# Swaps in a minibinder against a bacterial STAS/SEC14 domain-containing protein

Target sequence: MIDISKDHKKDLTILTVKGELTAPKMIQAIEEFYKKGPTKYALWNLLKAKGASFTTYDIENIIAVILRHENQRKNGKTVLVVSRDYEYGMSRIHIAKAELRHLSIKYHVTRSMDEAMEWLGVRGDE

Starting binder: MSQEEAERIVVEKMKEYGLVDIEEVRELPDEQLRDFIENLADLLGILLEIDVAEVRRAAIEYLRQ

The two are predicted to dock like this:
Amino acid sequence: MIDISKDHKKDLTILTVKGELTAPKMIQAIEEFYKKGPTKYALWNLLKAKGASFTTYDIENIIAVILRHENQRKNGKTVLVVSRDYEYGMSRIHIAKAELRHLSIKYHVTRSMDEAMEWLGVRGDE
Amino acid sequence: MSQEEAERIVVEKMKEYGLVDIEEVRELPDEQLRDFIENLADLLGILLEIDVAEVRRAAIEYLRQ
Repeated sequence: MIDISKDHKKDLTILTVKGELTAPKMIQAIEEFYKKGPTKYALWNLLKAKGASFTTYDIENIIAVILRHENQRKNGKTVLVVSRDYEYGMSRIHIAKAELRHLSIKYHVTRSMDEAMEWLGVRGDE
Repeated sequence: MSQEEAERIVVEKMKEYGLVDIEEVRELPDEQLRDFIENLADLLGILLEIDVAEVRRAAIEYLRQ
């Protein structure tokens, strides 16, 4: 289950994953995010997620979904917060593949919630 | 490009992408490790025009050390 929480003051959505993250679940969450009015900033909190295996086909499908909707987030940023080397490396590969597809949203991956918030440029006050 | 040069580049990219804790990587399910290697090979084959089979071989050798 993926919890989606919006902070309208910061124009920020936090997507929190607990348990197994699969490509279908990720795609469903991305579609839900866009259907309900996307925010400029998105943070995937994957610190407690158990990463599933993502084939090259899975990665291509995820990128396709993102590209279909990206024009809804002018100058948007998405950050992924991960705990393990595997998820960090897969996220870096995913971002690099998305950049080859001319993705306009800016992406970042880090291991710290504080660093993620700083990178997004949202303030932690209030 | 020489085989040795390709191996060096692949290892550099794996380290850049955060795969530095070999013991954590060795504990990964085989399916996850396979998919990581295939995604890396797909990416590096496009970016650097390195033979996909060479990327696989170098990645496997790095992870077996």

The site spans the target's Gly51–Glu60 and Arg84–Leu100 stretches, mixing loops with helices. All structures and outcomes here are predicted, and none rests on a binding measurement. Each trial alters the template, meaning the best design so far, and is compared with it.

## Trial 1: V20I+D35Y

Problem: Binder Val20 makes a backbone hydrogen bond to target Asp85, while binder Asp35 hydrogen-bonds to target Ser53. What does enlarging both do?

Solution: The design ranks worse. Ile20 only grazes Asp85, and Tyr35 lies against the target's Ser53–Thr55 loop without bonding to it. The lost hydrogen bonds may be responsible.

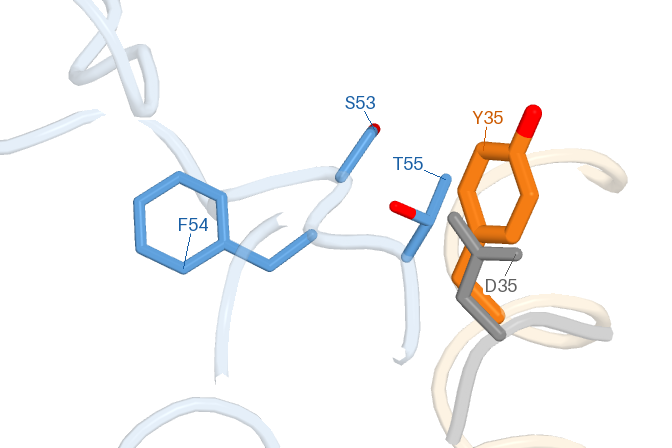
D35Y beside target Ser53, Phe54 and Thr55, with the old side chain gray, the new one orange and target residues blue. Throughout, dashed lines are the polar contacts of just the one model drawn; the text follows the consensus of the predictions, so the two can differ.

## Trial 2: E24Y+L43S

Problem: Binder Glu24 touches target Arg84 and bonds to Asp85's backbone; binder Leu43 meets target Ile93, Ala96 and Lys97. How do tyrosine and serine fare?

Solution: They rank far worse, with no reliable placement of the binder. Serine probably cannot replace leucine's hydrophobic bulk, though either swap could be at fault.

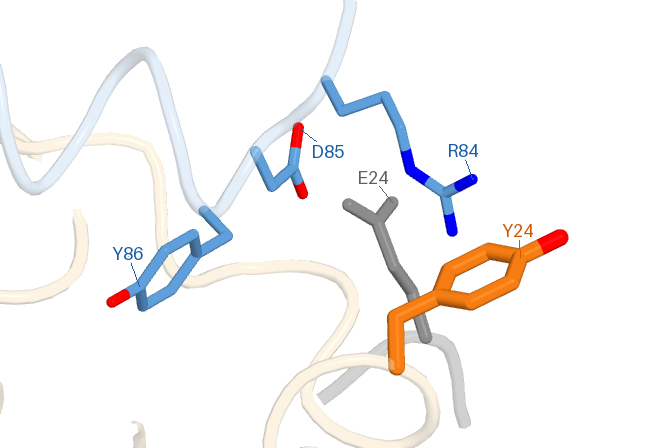
E24Y with target Arg84, Asp85 and Tyr86.

## Trial 3: Y17R+E38K

Problem: Binder Tyr17 rests against target Arg92 and Ile93, and binder Glu38 skims target Thr56. What if both become positive?

Solution: The variant ranks far worse, and its docking is uncertain. Arg17 might be repelled by Arg92.

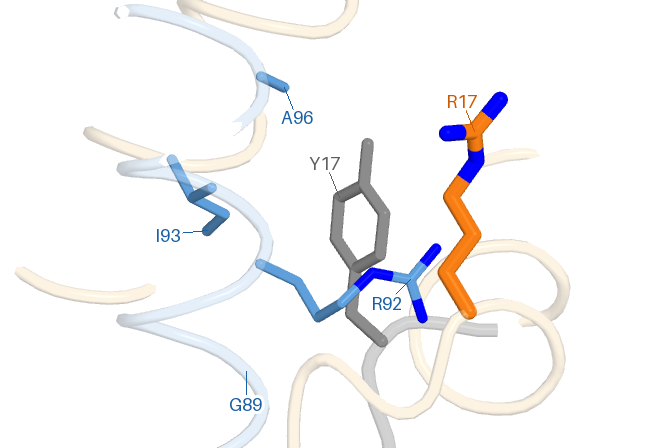
Y17R, overlaid on the template's pose, near target Arg92 and Ile93.

## Trial 4: E12A+Y17M+V20T+E24N

Problem: In the binder, Glu12 has no lasting target contact, Tyr17 meets target Arg92 and Ile93, and Val20 and Glu24 bond to target Asp85. What follows from swapping all four?

Solution: This design ranks better and becomes the template. Met17's backbone bonds to Arg92, while Ala12, Thr20 and Asn24 make no consistent contact. Binder Leu19 shifts from Asp85 to Ile93, and binder Glu16 loses its bonds to Arg92. The contacts do not readily explain the gain.

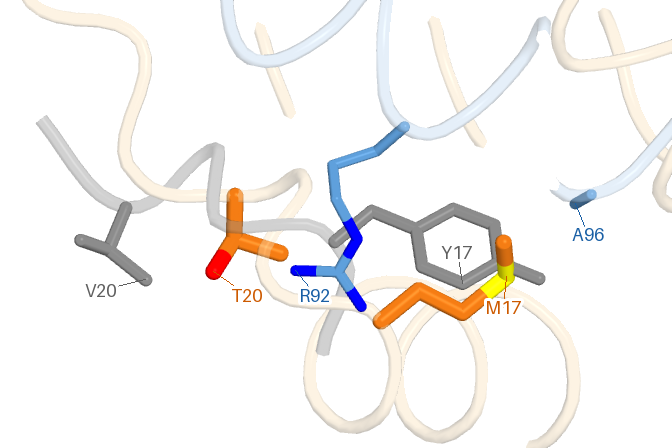
Y17M+V20T near target Arg92 and Ala96, with the old binder overlaid on the new pose.

## Trial 5: D21A+F36W+N39Y+I46F

Problem: Binder Phe36 nestles among target Tyr86, Gly89, Met90 and Ile93, and binder Asn39 bonds to target Phe54 and Lys97. The binder's Asp21 and Ile46 brush Asp85 and Leu100, respectively. How does this mostly bulkier set rank?

Solution: Far worse, with no dependable pose. The larger rings at 36 and 39 may crowd the interface.

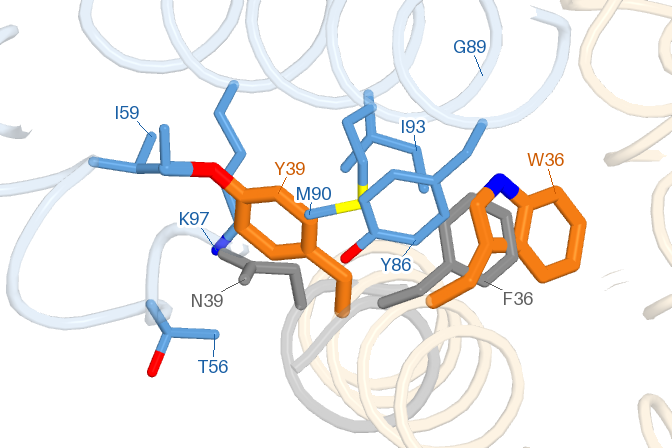
N39Y+F36W among target Thr56, Tyr86, Met90, Ile93 and Lys97.

## Trial 6: E31Q+Q32I+L40N+I46N

Problem: The binder's Glu31 bonds to target Ser53, Gln32 bonds to Gly51 and Tyr86, Leu40 touches Ile93, and Ile46 skims Leu100. What comes of replacing them?

Solution: The result ranks far worse and cannot be placed reliably. Plausibly, Ile32 forfeits a side-chain hydrogen bond and Asn40 is too polar for Ile93.

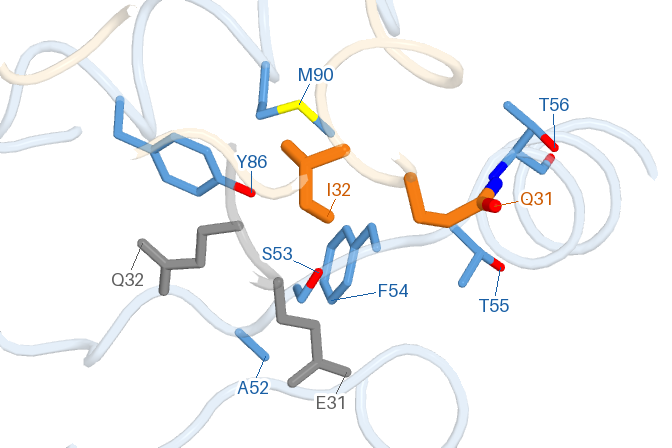
Q32I+E31Q, overlaid on the template's pose, near target Ser53 and Tyr86.

## Trial 7: Q32N+L43R

Problem: Binder Gln32 reaches target Gly51's backbone, and binder Leu43 covers target Ile93, Ala96 and Lys97. What do a shorter amide and a positive charge do?

Solution: Together they rank far worse, leaving the pose unresolved. Asn32 may fall short, and Arg43 would bring like charge toward Lys97.

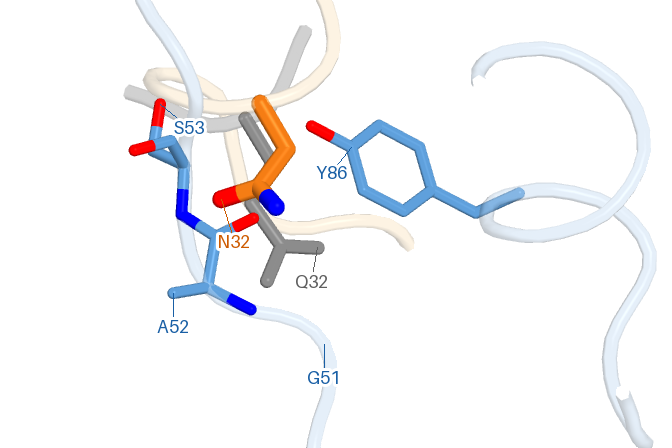
Q32N, overlaid on the template's pose, near target Gly51, Ser53 and Tyr86.

## Trial 8: E23M+Q32M+E38F+L40K

Problem: The binder's Glu23 makes a backbone bond to target Asp85, Gln32 bonds to Gly51 and Tyr86, Glu38 grazes Thr56, and Leu40 meets Ile93. Where does this combination land?

Solution: It ranks far worse, without a trustworthy pose. Losing the amide at 32 or burying a charge at 40 could explain this.

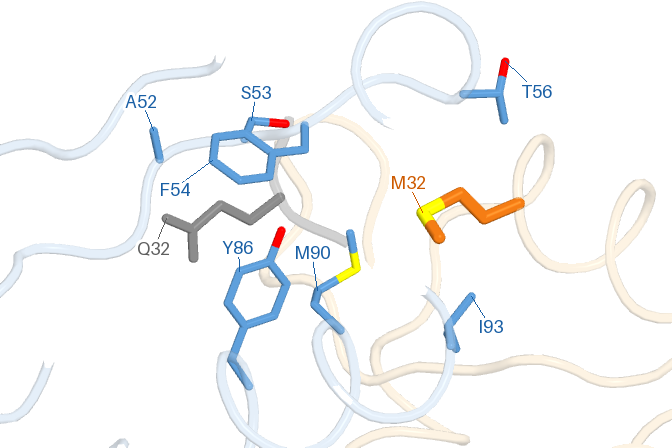
Q32M, overlaid on the template's pose, near target Ser53, Phe54 and Tyr86.

## Trial 9: L19Q+D42Q

Problem: Binder Leu19 touches target Gly89, Arg92 and Ile93. Binder Asp42 forms a salt bridge with target Lys97 but sits near negative Glu60. How does glutamine serve at both?

Solution: The pair ranks worse. Gln19 bonds to Gly89's backbone but leaves Arg92; Gln42 touches Thr56 and hydrogen-bonds to Lys97. The salt bridge may be worth more than relief from Glu60.

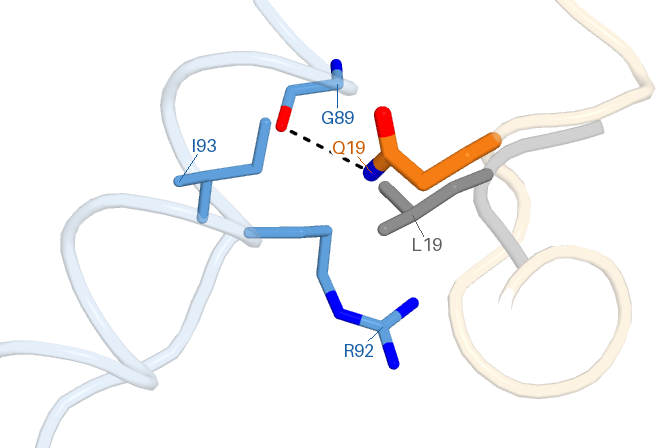
L19Q with target Gly89, Arg92 and Ile93.

## Trial 10: L28M+I46S

Problem: Binder Leu28 leans on target Tyr86, and binder Ile46 hardly reaches target Leu100. What changes with methionine and serine?

Solution: The design ranks worse. Both positions keep the same contacts, with small gains and losses elsewhere, so the cause is unclear.

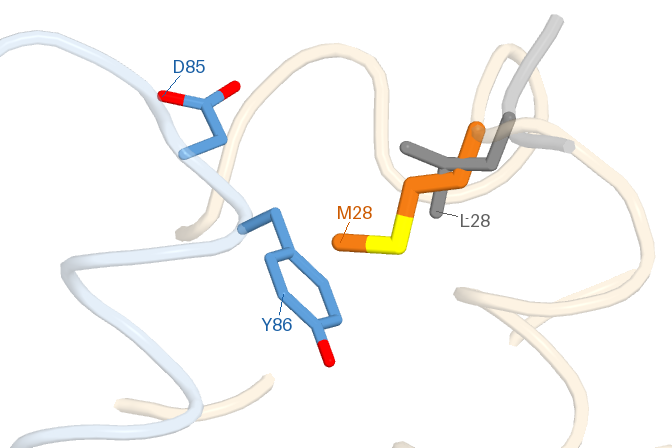
L28M beside target Asp85 and Tyr86.

## Trial 11: N24E+L47E

Problem: Binder Asn24 has no lasting partner, while binder Leu47 touches target Leu100. What does glutamate do at both?

Solution: This version ranks far better and is the new template. The restored Glu24 meets Arg84 and bonds to Asp85's backbone, despite their shared negative charge. Glu47 makes no consistent contact, and binder Met17 now lies against Arg92 and Ile93. Glutamate's reach at 24 may help, but the swaps' contributions cannot be separated.

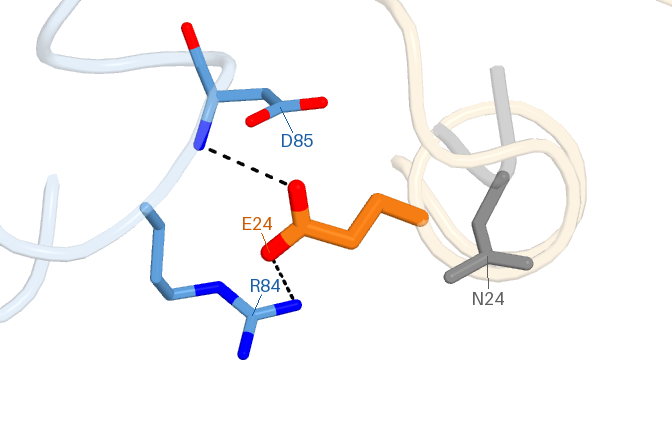
N24E with target Arg84 and Asp85.

## Trial 12: M17S+F36I

Problem: Binder Met17 contacts target Arg92 and Ile93, and binder Phe36 sits among target Tyr86, Gly89, Met90 and Ile93. How do smaller side chains compare?

Solution: They rank far worse, with no convincing docking. Both probably leave hydrophobic surface around Ile93 uncovered.

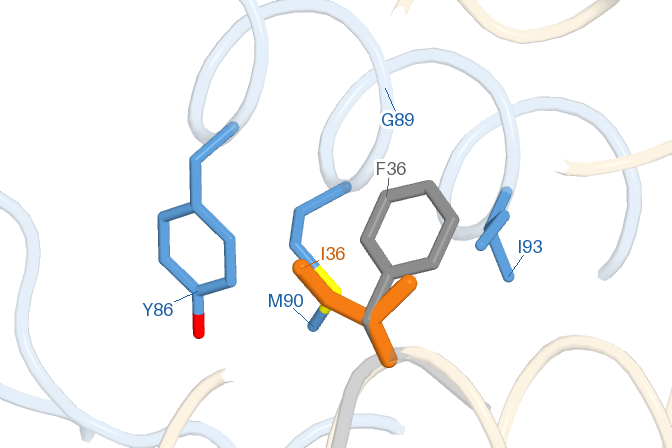
F36I, overlaid on the template's pose, with target Tyr86, Gly89, Met90 and Ile93.

## Trial 13: E38L+L43E

Problem: Binder Glu38 brushes target Thr56, and binder Leu43 meets target Ile93, Ala96 and Lys97. What if they trade identities?

Solution: The exchange ranks far worse. Leu38 remains marginal, while Glu43 keeps Ala96 and Lys97 but loses Ile93. As with serine and arginine, a polar residue at 43 seems ill suited to this patch.

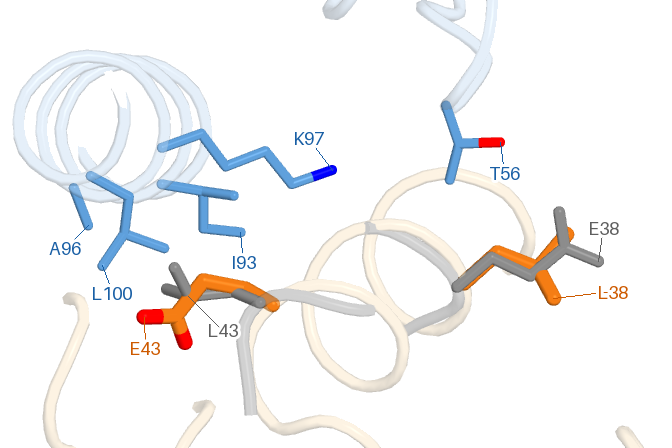
L43E+E38L near target Thr56, Ile93, Ala96 and Lys97.

## Trial 14: G18H+D35Y

Problem: Binder Gly18 lightly touches target Asp85, Tyr88 and Arg111; binder Asp35 bonds to target Ser53 and Phe54's backbone. What do rings bring here?

Solution: The design ranks far worse. His18 meets Tyr88 and bonds to Arg92, but Tyr35 loses both of aspartate's hydrogen bonds. This echoes trial 1, though replacing a flexible loop glycine could also hurt.

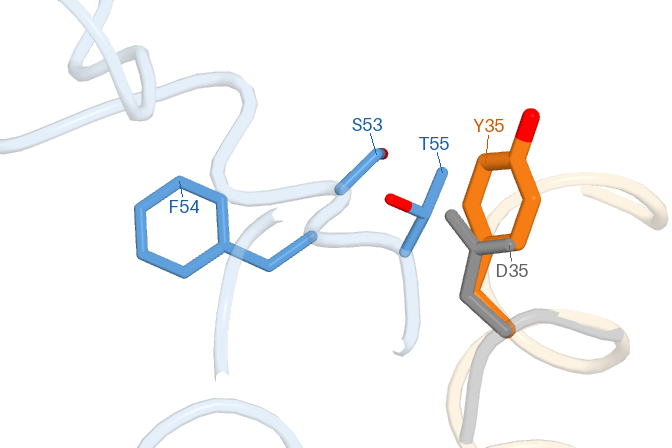
D35Y beside target Ser53, Phe54 and Thr55.

## Trial 15: L19Q+D21Q+L28A+D42F

Problem: The binder's Leu19 and Asp21 contact target Asp85, Leu28 touches Tyr86, and Asp42 pairs with Lys97. How do these four swaps fare?

Solution: They rank far worse. Both glutamines bond to Asp85, but Ala28 loses Tyr86, and Phe42 touches Thr56 and Lys97 without a salt bridge. Those losses probably outweigh the additions.

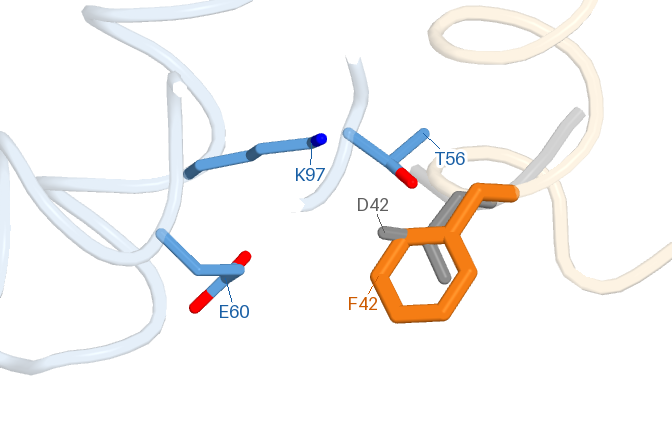
D42F with target Thr56, Glu60 and Lys97.

## Trial 16: M17L+F36Y

Problem: Binder Met17 meets target Arg92 and Ile93, and binder Phe36 meets target Tyr86, Gly89, Met90 and Ile93. What happens with leucine and tyrosine?

Solution: The design ranks about the same, so the template stays. Both new residues keep those partners, presumably because their size and character change little.

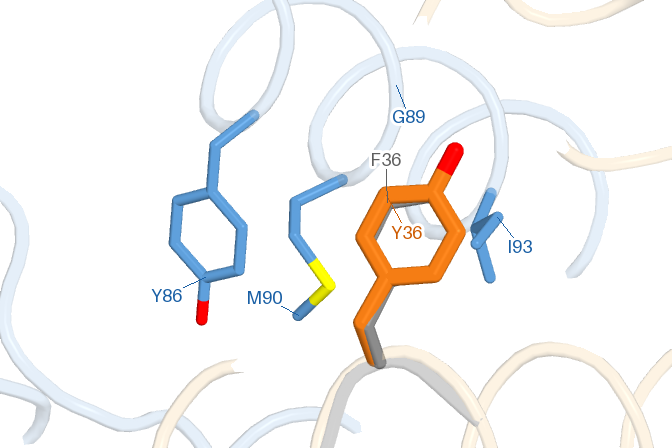
F36Y among target Tyr86, Gly89, Met90 and Ile93.

## The final design

The overall best comes from trial 11. It carries E12A+Y17M+V20T+L47E, with position 24 back at glutamate, and ranks far better than the start. Its interface is confidently predicted, with binder Thr20 now hydrogen-bonding to target Asp85.

Final sequence: MSQEEAERIVVAKMKEMGLTDIEEVRELPDEQLRDFIENLADLLGIELEIDVAEVRRAAIEYLRQ

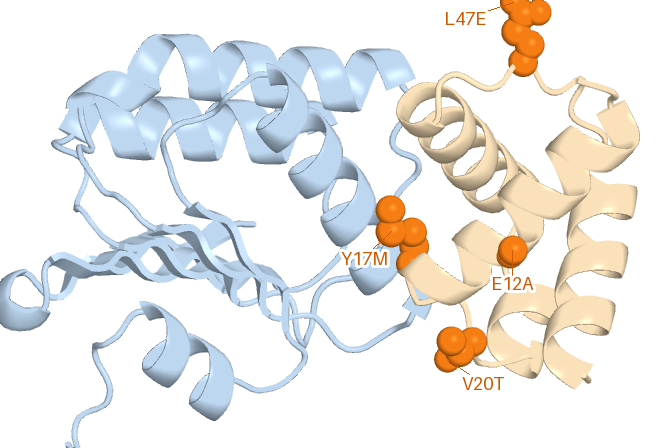
The final complex, with the target pale blue, the binder pale orange and side chains that differ from the start as orange spheres.

## What this target wants

Because the swaps come in groups, preferences at single positions are inferences. The predictions favor hydrophobic cover around target Ile93: methionine or leucine at binder position 17, phenylalanine or tyrosine at 36, and leucine at 40 and 43. Binder Leu28 adds contact with target Tyr86.

Around that patch, they favor polar partners: binder Gln32, Asp35 and Asn39 for the target's Gly51–Thr55 loop, Glu24 for target Arg84 and Asp85, and Asp42 for target Lys97. Contact between binder position 47 and target Leu100 appears dispensable.

The predictions argue against polar or charged residues at 40 and 43, serine or arginine at 17, tryptophan or isoleucine at 36, tyrosine at 35, and giving up Gln32 or the salt bridge at 42.